The target was a tetratricopeptide repeat protein from Kamptonema.

Target sequence: MKEEIEADYIKAERAYMQGEYAQAVAIIDLLAEKFPDCPSVHLFRGYIYGYGLEEYEIATQEYELVLTLAPHDQELVNNALRGTVYNETLLKVRQNQTRR

Starting nanobody, numbered sequentially along the chain: QVQLQESGGGLVQAGGSLRLSCAASGGASSFFRRGWFRQAPGKEREFVAASTAFARSKYYADSVRGRFTISRDNAKNTVYLEMNSLKPEDTAVYYCAAADGPLPLYPDASGYQFWGQGTQVTVSS

This is the structural model for those sequences.
């Protein structure tokens, strides 16, 4: 990972881990625009939107993009699929509570 | 099955140093986050330190910041807690923990799925 990506990635992760989701989103969105073909950036963007902001549809789209960009990277694939299952589970809970 | 084993606890005088180790075995080798918690007699388990695998970010409770260092050795699948300038208040059973997913809020014990059995650290005056 290039030094620029690594530095901003670390800042986004720190914000995310501290619950500063607006800051994490601001950084990771810029990284995704700058490096749209980097599957690690999309994986982490999925984490922030799904696990942090409970924006499950956006997170699932990011995980699907990871699978498209790096279909043979087993670690990235496994992480994207785990995130998708998490999102699907939480969407079912939300739908049951809101009658959608 | 994932198993975590702590080692390196013991008795040390105030101002002294100690290094704890936590070796992981079984299951998938990737963990999003490794952490250390501690529990003194009669108190709730509290967060000490955490480290992430990919960003190599490190997080510390305020009470240990500047004195404790978390680090890792990927070849051994082991994380360490280097404890310096130890105080009697650091006396506790220390537990290592691992999270297999990217849950936020690293100081919350509920975000860690795997736990070691603990190692006693005693700091005497």
């Amino acid at each position: 990972m290039k030094e620029e990506i690594e530095a901003d990635y670390i800042k986004a992760e720190r914000a995310y881990m501290q619950g500063e989701y607006a800051q994490a989103v601001a950084i990771i969105d810029l990284l995704a625009e700058k490096f749209p073909d980097c599957p690690s950036v999309h994986l982490f963007r999925g984490y922030i939107y799904g696990y942090g902001l409970e924006e499950y549809e956006i997170a699932t789209q990011e995980y699907e993009l990871v699978l498209t960009l790096a279909p043979h990277d087993q670690e990235l694939v496994n992480n994207a699929l785990r995130g998708t299952v998490y999102n699907e589970t939480l969407l079912k809970v939300r739908q049951n509570q809101t009658r959608r | 099955q994932v198993q975590l084993q702590e080692s390196g606890g013991g008795l040390v005088q105030a101002g002294g140093s100690l290094r704890l180790s936590c070796a992981a075995s079984g299951g998938a080798s990737s963990f999003f986050r490794r952490g250390w918690f501690r529990q003194a007699p009669g108190k709730e388990r509290e967060f000490v330190a955490a480290s992430t695998a990919f960003a190599r970010s490190k997080y510390y409770a305020d009470s240990v910041r500047g004195r404790f260092t978390i680090s890792r050795d990927n070849a051994k699948n082991t994380v360490y807690l280097e404890m310096n300038s130890l105080k009697p208040e650091d006396t506790a059973v220390y537990y290592c923990a691992a999270a297999d997913g990217p849950l936020p809020l690293y100081p919350d014990a509920s975000g860690y799925q795997f736990w070691g059995q603990g190692t006693q650290v005693t700091v005497s005056s």

All structures and binding effects described here were computed, not measured.

The first design, G101L/L105G in the nanobody's CDR3, was predicted to boost binding greatly and became the current lead. Position 101 traded a glancing contact with target R82 for one with target Y51, while G105 kept the main-chain hydrogen bond to target M17. These small shifts did not explain so large a gain, and neither mutation could be credited alone.

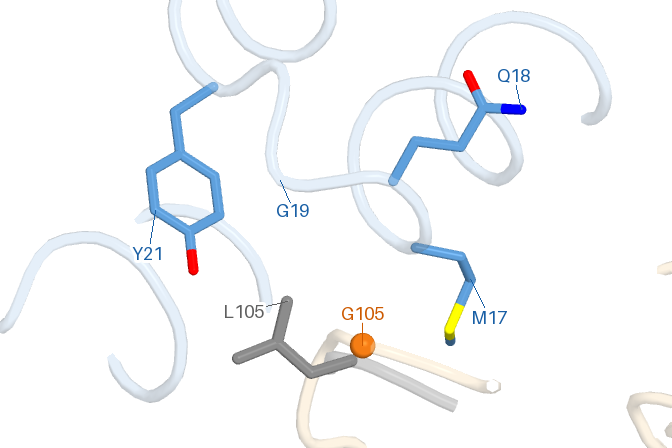
L105G is shown near target M17 and Y21, with the old side chain in gray, the new in orange and target residues in blue. These views use one predicted model apiece and draw its polar contacts as dashes; the description keeps to bonds found in a majority of the models.

L103F/Y106R, also in CDR3, was expected to hurt and was dropped. F103 still lay against target Y51 and also reached Y86, but R106 lost the tyrosine's contact with target M17. Removing an aromatic ring from the nonpolar methionine may have outweighed the added packing.

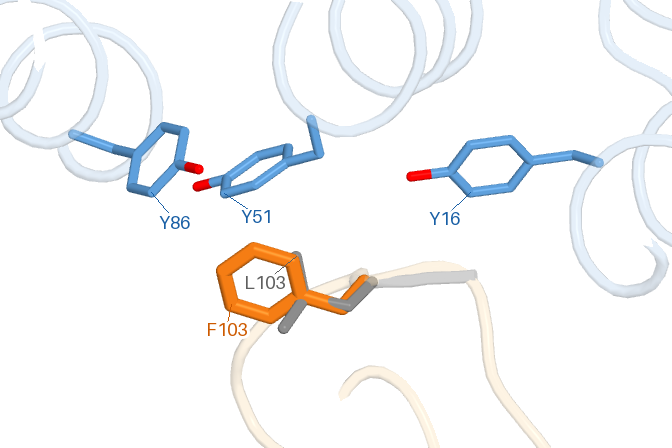
L103F is shown with target Y16, Y51 and Y86.

Y59H/G105S gave a poorer predicted binder. In CDR2, H59 stayed against target R14 and M17 but lacked the longer tyrosine's hydrogen bond to E13. S105 lost the main-chain bond to target M17. Either loss could have mattered, and the current lead was kept.

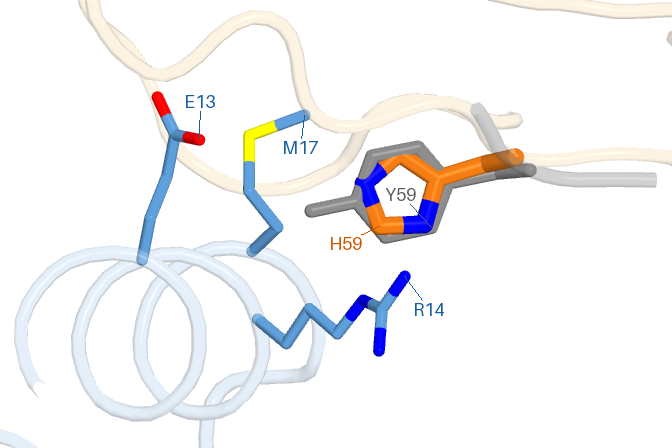
Y59H is shown with target E13, R14 and M17.

The CDR2 pair F54E/K58T was expected to help and was carried forward. E54 gave up most of the phenylalanine's contact with target Y9, while T58 gained a backbone hydrogen bond to target R14. That bond, or the removal of a positive charge near the arginine, plausibly paid for the lost packing.

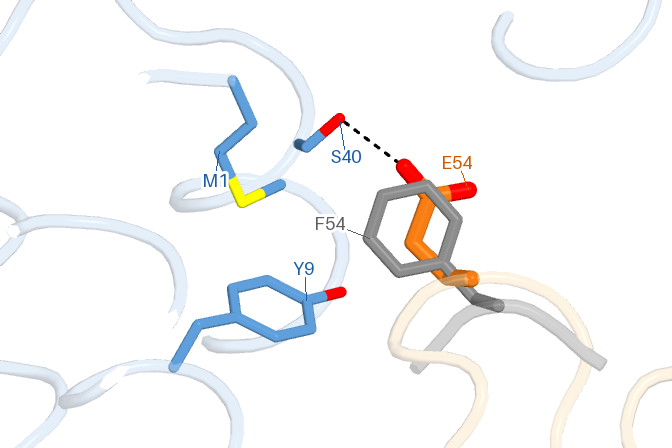
F54E is shown with target M1, Y9 and S40.

L101F/L103I was predicted to diminish binding and was set aside. F101 settled against target Y51 and R82, but I103 left Y51 and only grazed Y16. Isoleucine branches closer to the backbone than leucine, a shape that may have fitted this site less well.

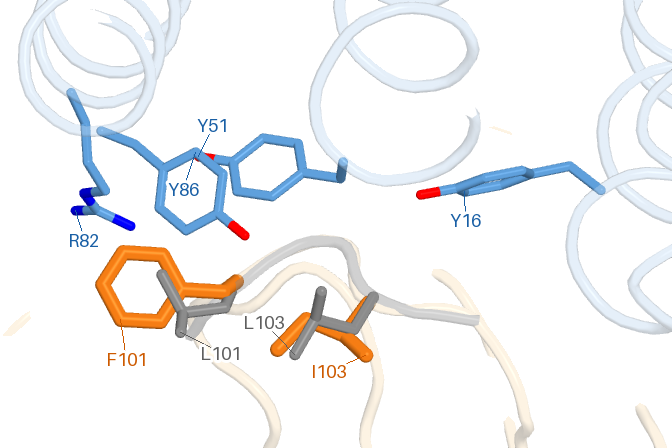
L101F/L103I is shown with target Y16, Y51, R82 and Y86.

R33N/S57N left predicted binding about the same, so the current lead stood. Where S57 had hydrogen-bonded to target E13, the asparagine amide also bonded to R14 and the backbone of I10. In CDR1, the shorter N33 lost most of its predecessor's contact with target M17, possibly cancelling that gain.

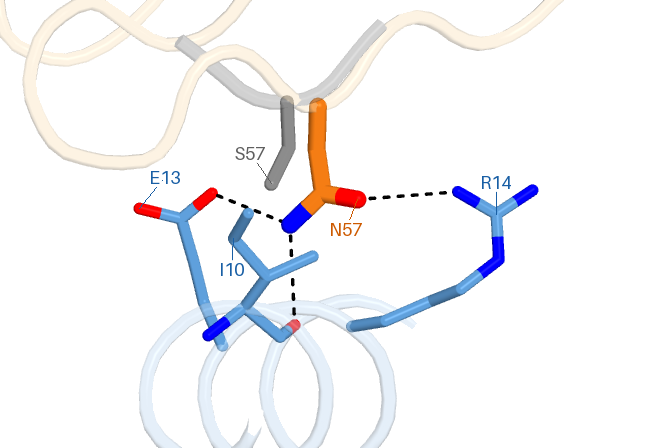
S57N is shown with target I10, E13 and R14.

A55E/Y59R/L101W was a far poorer predicted binder and was discarded. It could not be placed reliably on the target, so its contacts were unknown. In the current lead, A55 lay against target Y9 and Y59 against target R14 and M17. New charges at those sites, or tryptophan's bulk near target Y51, may have been hard to accommodate.

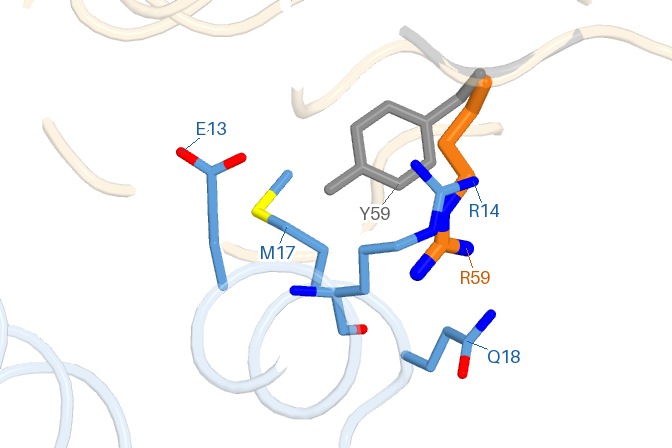
Y59R is laid onto the earlier design's pose, beside target E13, R14, M17 and Q18.

S30D/S57N was predicted to boost binding, and both mutations were kept. N57 again bonded to target I10, E13 and R14, whereas D30 in CDR1 lost the serine's hydrogen bond to target E75. The contacts pointed to N57 as the likelier contributor, although it was never tested alone.

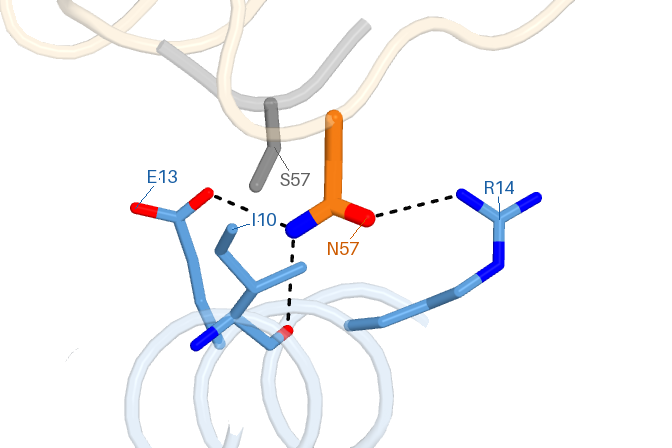
S57N appears beside target I10, E13 and R14.

A53R/S110D made little predicted difference and was not adopted. In CDR2, R53 gained a hydrogen bond to target Y47 and a salt bridge to E75, while binder D110 stayed off the interface. Binder D100 lost its backbone bond to target R82, which, with the cost of stripping water from charged groups, may have offset the gains.

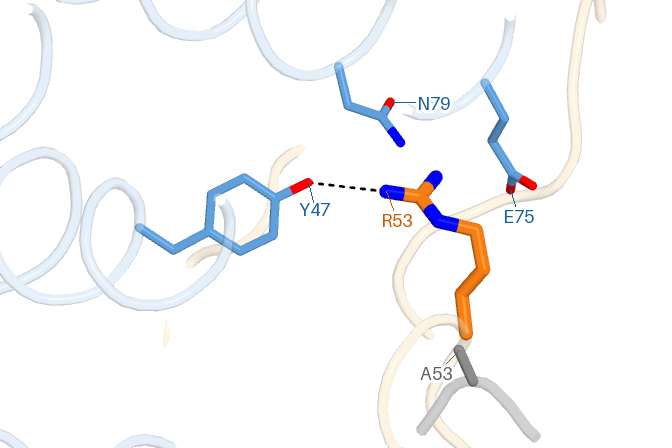
A53R is shown with target Y47, E75 and N79.

With R34M/R56G, expected binding was essentially unchanged, and the current lead remained. Position 34 made no lasting target contact in either form. G56 gave up the arginine's packing against target Y9, I10 and E13 and its salt bridge to E13, suggesting that those interactions were dispensable.

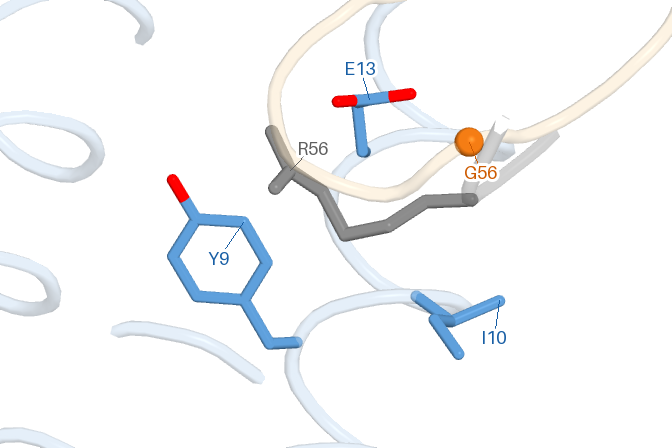
R56G is shown with target Y9, I10 and E13.

S29N/P102L was expected to hurt badly and was dropped. No dependable model of the complex emerged. S29 had been off the interface, whereas P102 in CDR3 had rested against target Y47 and Y51 with a backbone hydrogen bond to Y16. Crowding of these tyrosines by leucine was therefore the likelier cause.

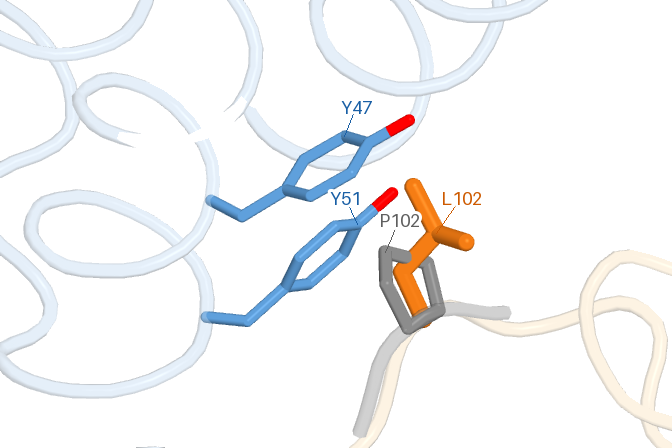
P102L is shown with target Y47 and Y51.

F32Y/L103N was predicted to diminish binding and was not kept. In CDR1, Y32 retained target Y47 and gained a hydrogen bond to N79, but lost M17 and F44. N103 only brushed target Y51, where leucine had packed. Both mutations added polarity at sites that seemed to prefer nonpolar contact.

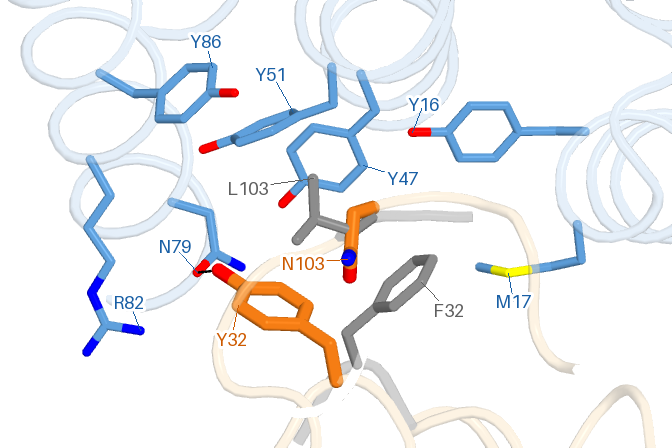
F32Y/L103N is shown with target residues including M17, Y47, Y51 and N79.

P107N/S110D in CDR3 produced a better predicted binder, which became the current lead. Neither position engaged the target before or after, although binder E54 now packed against target Y9. The contacts offered no direct explanation; an effect on loop shape or overall charge was possible.

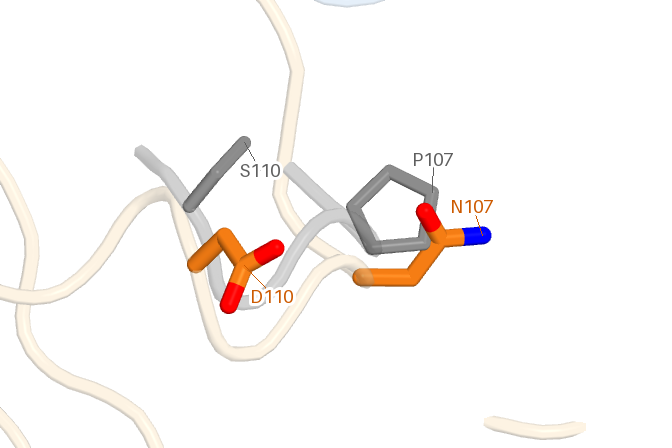
P107N/S110D is shown, with no target residue near enough to draw.

E54K/P102A/A109E was expected to help, and all three mutations were carried forward. K54 kept the contact with target Y9, and E109 made none. A102 preserved proline's backbone bond to target Y16 and its packing against Y47 and Y51. Binder L101 now lay against target Y51 and R82, perhaps because alanine let the loop settle differently, though no mutation was isolated.

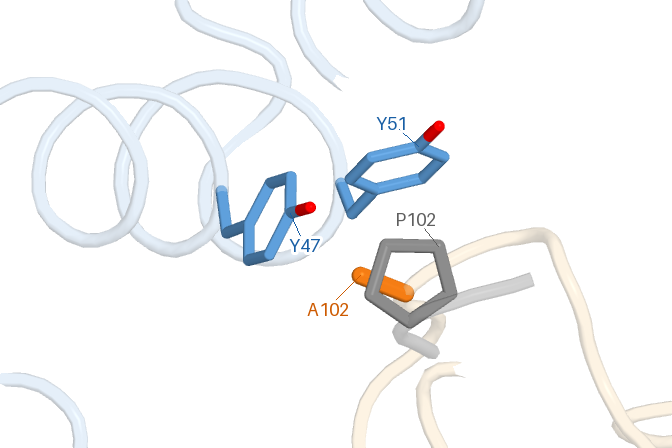
P102A is shown with target Y47 and Y51.

A102Y/G105D was predicted to diminish binding sharply and was rejected. Y102 added contacts with target E13, M17 and F44, but binder F32 lost its hold on the latter two, as though displaced by the new ring. D105 also lost the main-chain bond to target M17. One residue's extra contacts apparently came at its neighbors' expense.

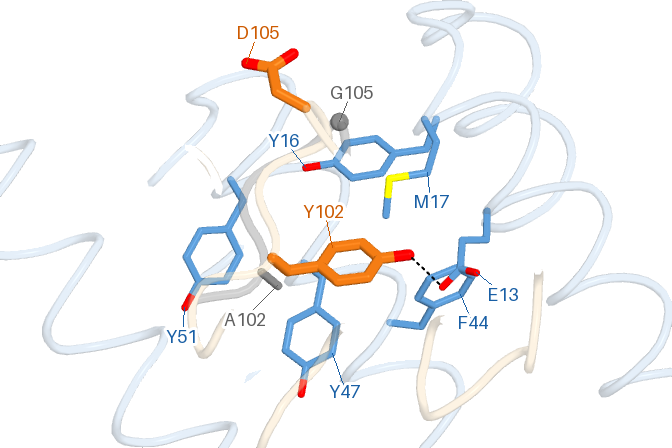
A102Y/G105D is shown with target E13, Y16, M17, F44, Y47 and Y51.

K54T/Y106S gave a poorer predicted binder and was set aside. T54 exchanged packing against target Y9 for a hydrogen bond to E13, and the small S106 scarcely reached target M17. As with Y106R, the result was consistent with a need for the ring against that methionine.

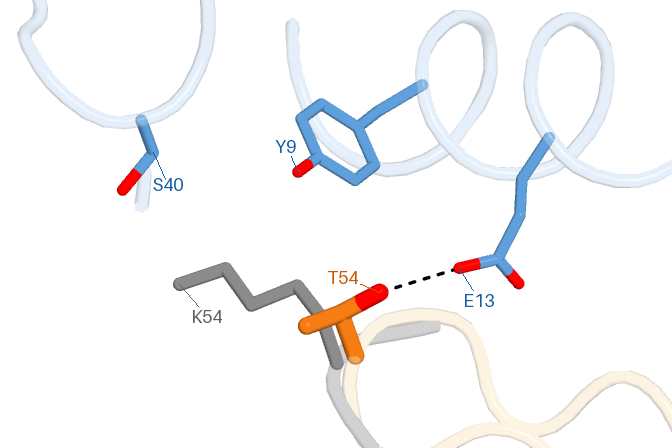
K54T is shown with target Y9, E13 and S40.

F32M/N57V/T58Y was expected to hurt severely, and the current lead stood. With no trustworthy placement on the target, only the old contacts offered clues. M32 removed the ring that had met target M17, F44 and Y47, and valine's side chain could not replace N57's hydrogen bonds to target I10 and E13. Y58 added bulk where the backbone had bonded to target R14.

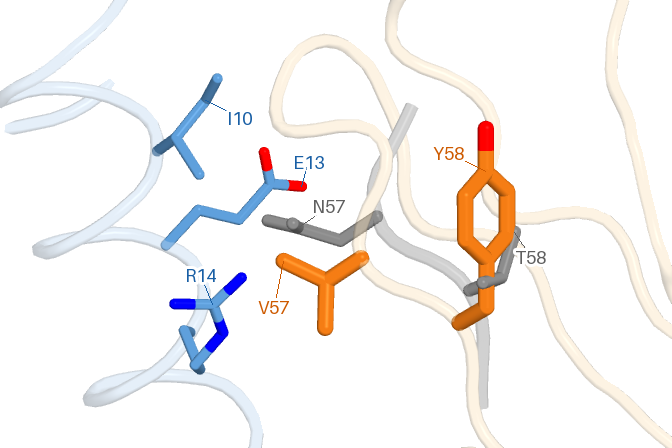
N57V/T58Y is shown with target I10, E13 and R14.

The best design overall carried S30D/F54K/S57N/K58T/G101L/P102A/L105G/P107N/A109E/S110D. It was a far better predicted binder than the starting nanobody, and its interface was modelled with confidence.

Final sequence: QVQLQESGGGLVQAGGSLRLSCAASGGASDFFRRGWFRQAPGKEREFVAASTAKARNTYYADSVRGRFTISRDNAKNTVYLEMNSLKPEDTAVYYCAAADLALPGYNDEDGYQFWGQGTQVTVSS

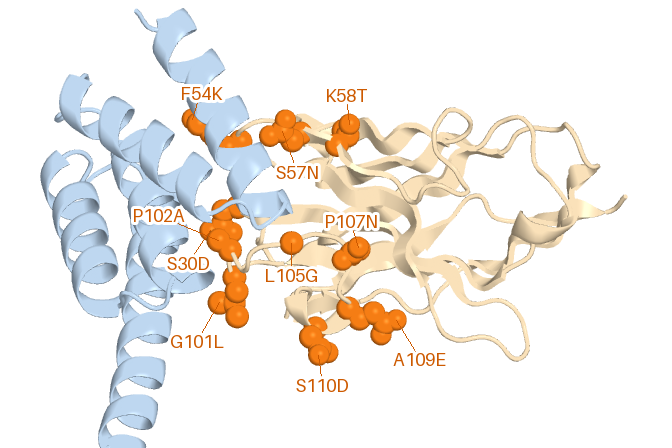
The final complex is shown with the target in pale blue, the nanobody in pale orange and side chains that differ from the start as orange spheres.

Because mutations always came in groups, the preferences at single positions remained inferences. The predictions favored a largely nonpolar CDR3 stretch against target Y16, Y21, Y47 and Y51: leucine at 101 and 103, a compact alanine or proline at 102, and the unchanged P104. Beside it, binder D100 formed a salt bridge with target R82. Around target M17, they favored the binder's aromatic F32, Y59 and Y106, along with a main-chain bond from position 105, which glycine and leucine kept but serine and aspartate lost. In CDR2, the favored designs used the neutral polar residues T52, N57 and T58 for side-chain and backbone hydrogen bonds to the target's I10, E13 and R14 patch.

The predictions argued against bulky residues at binder position 102, replacing L103, and giving up the aromatic packing around target M17. New contacts were generally not expected to help when established ones were lost in exchange.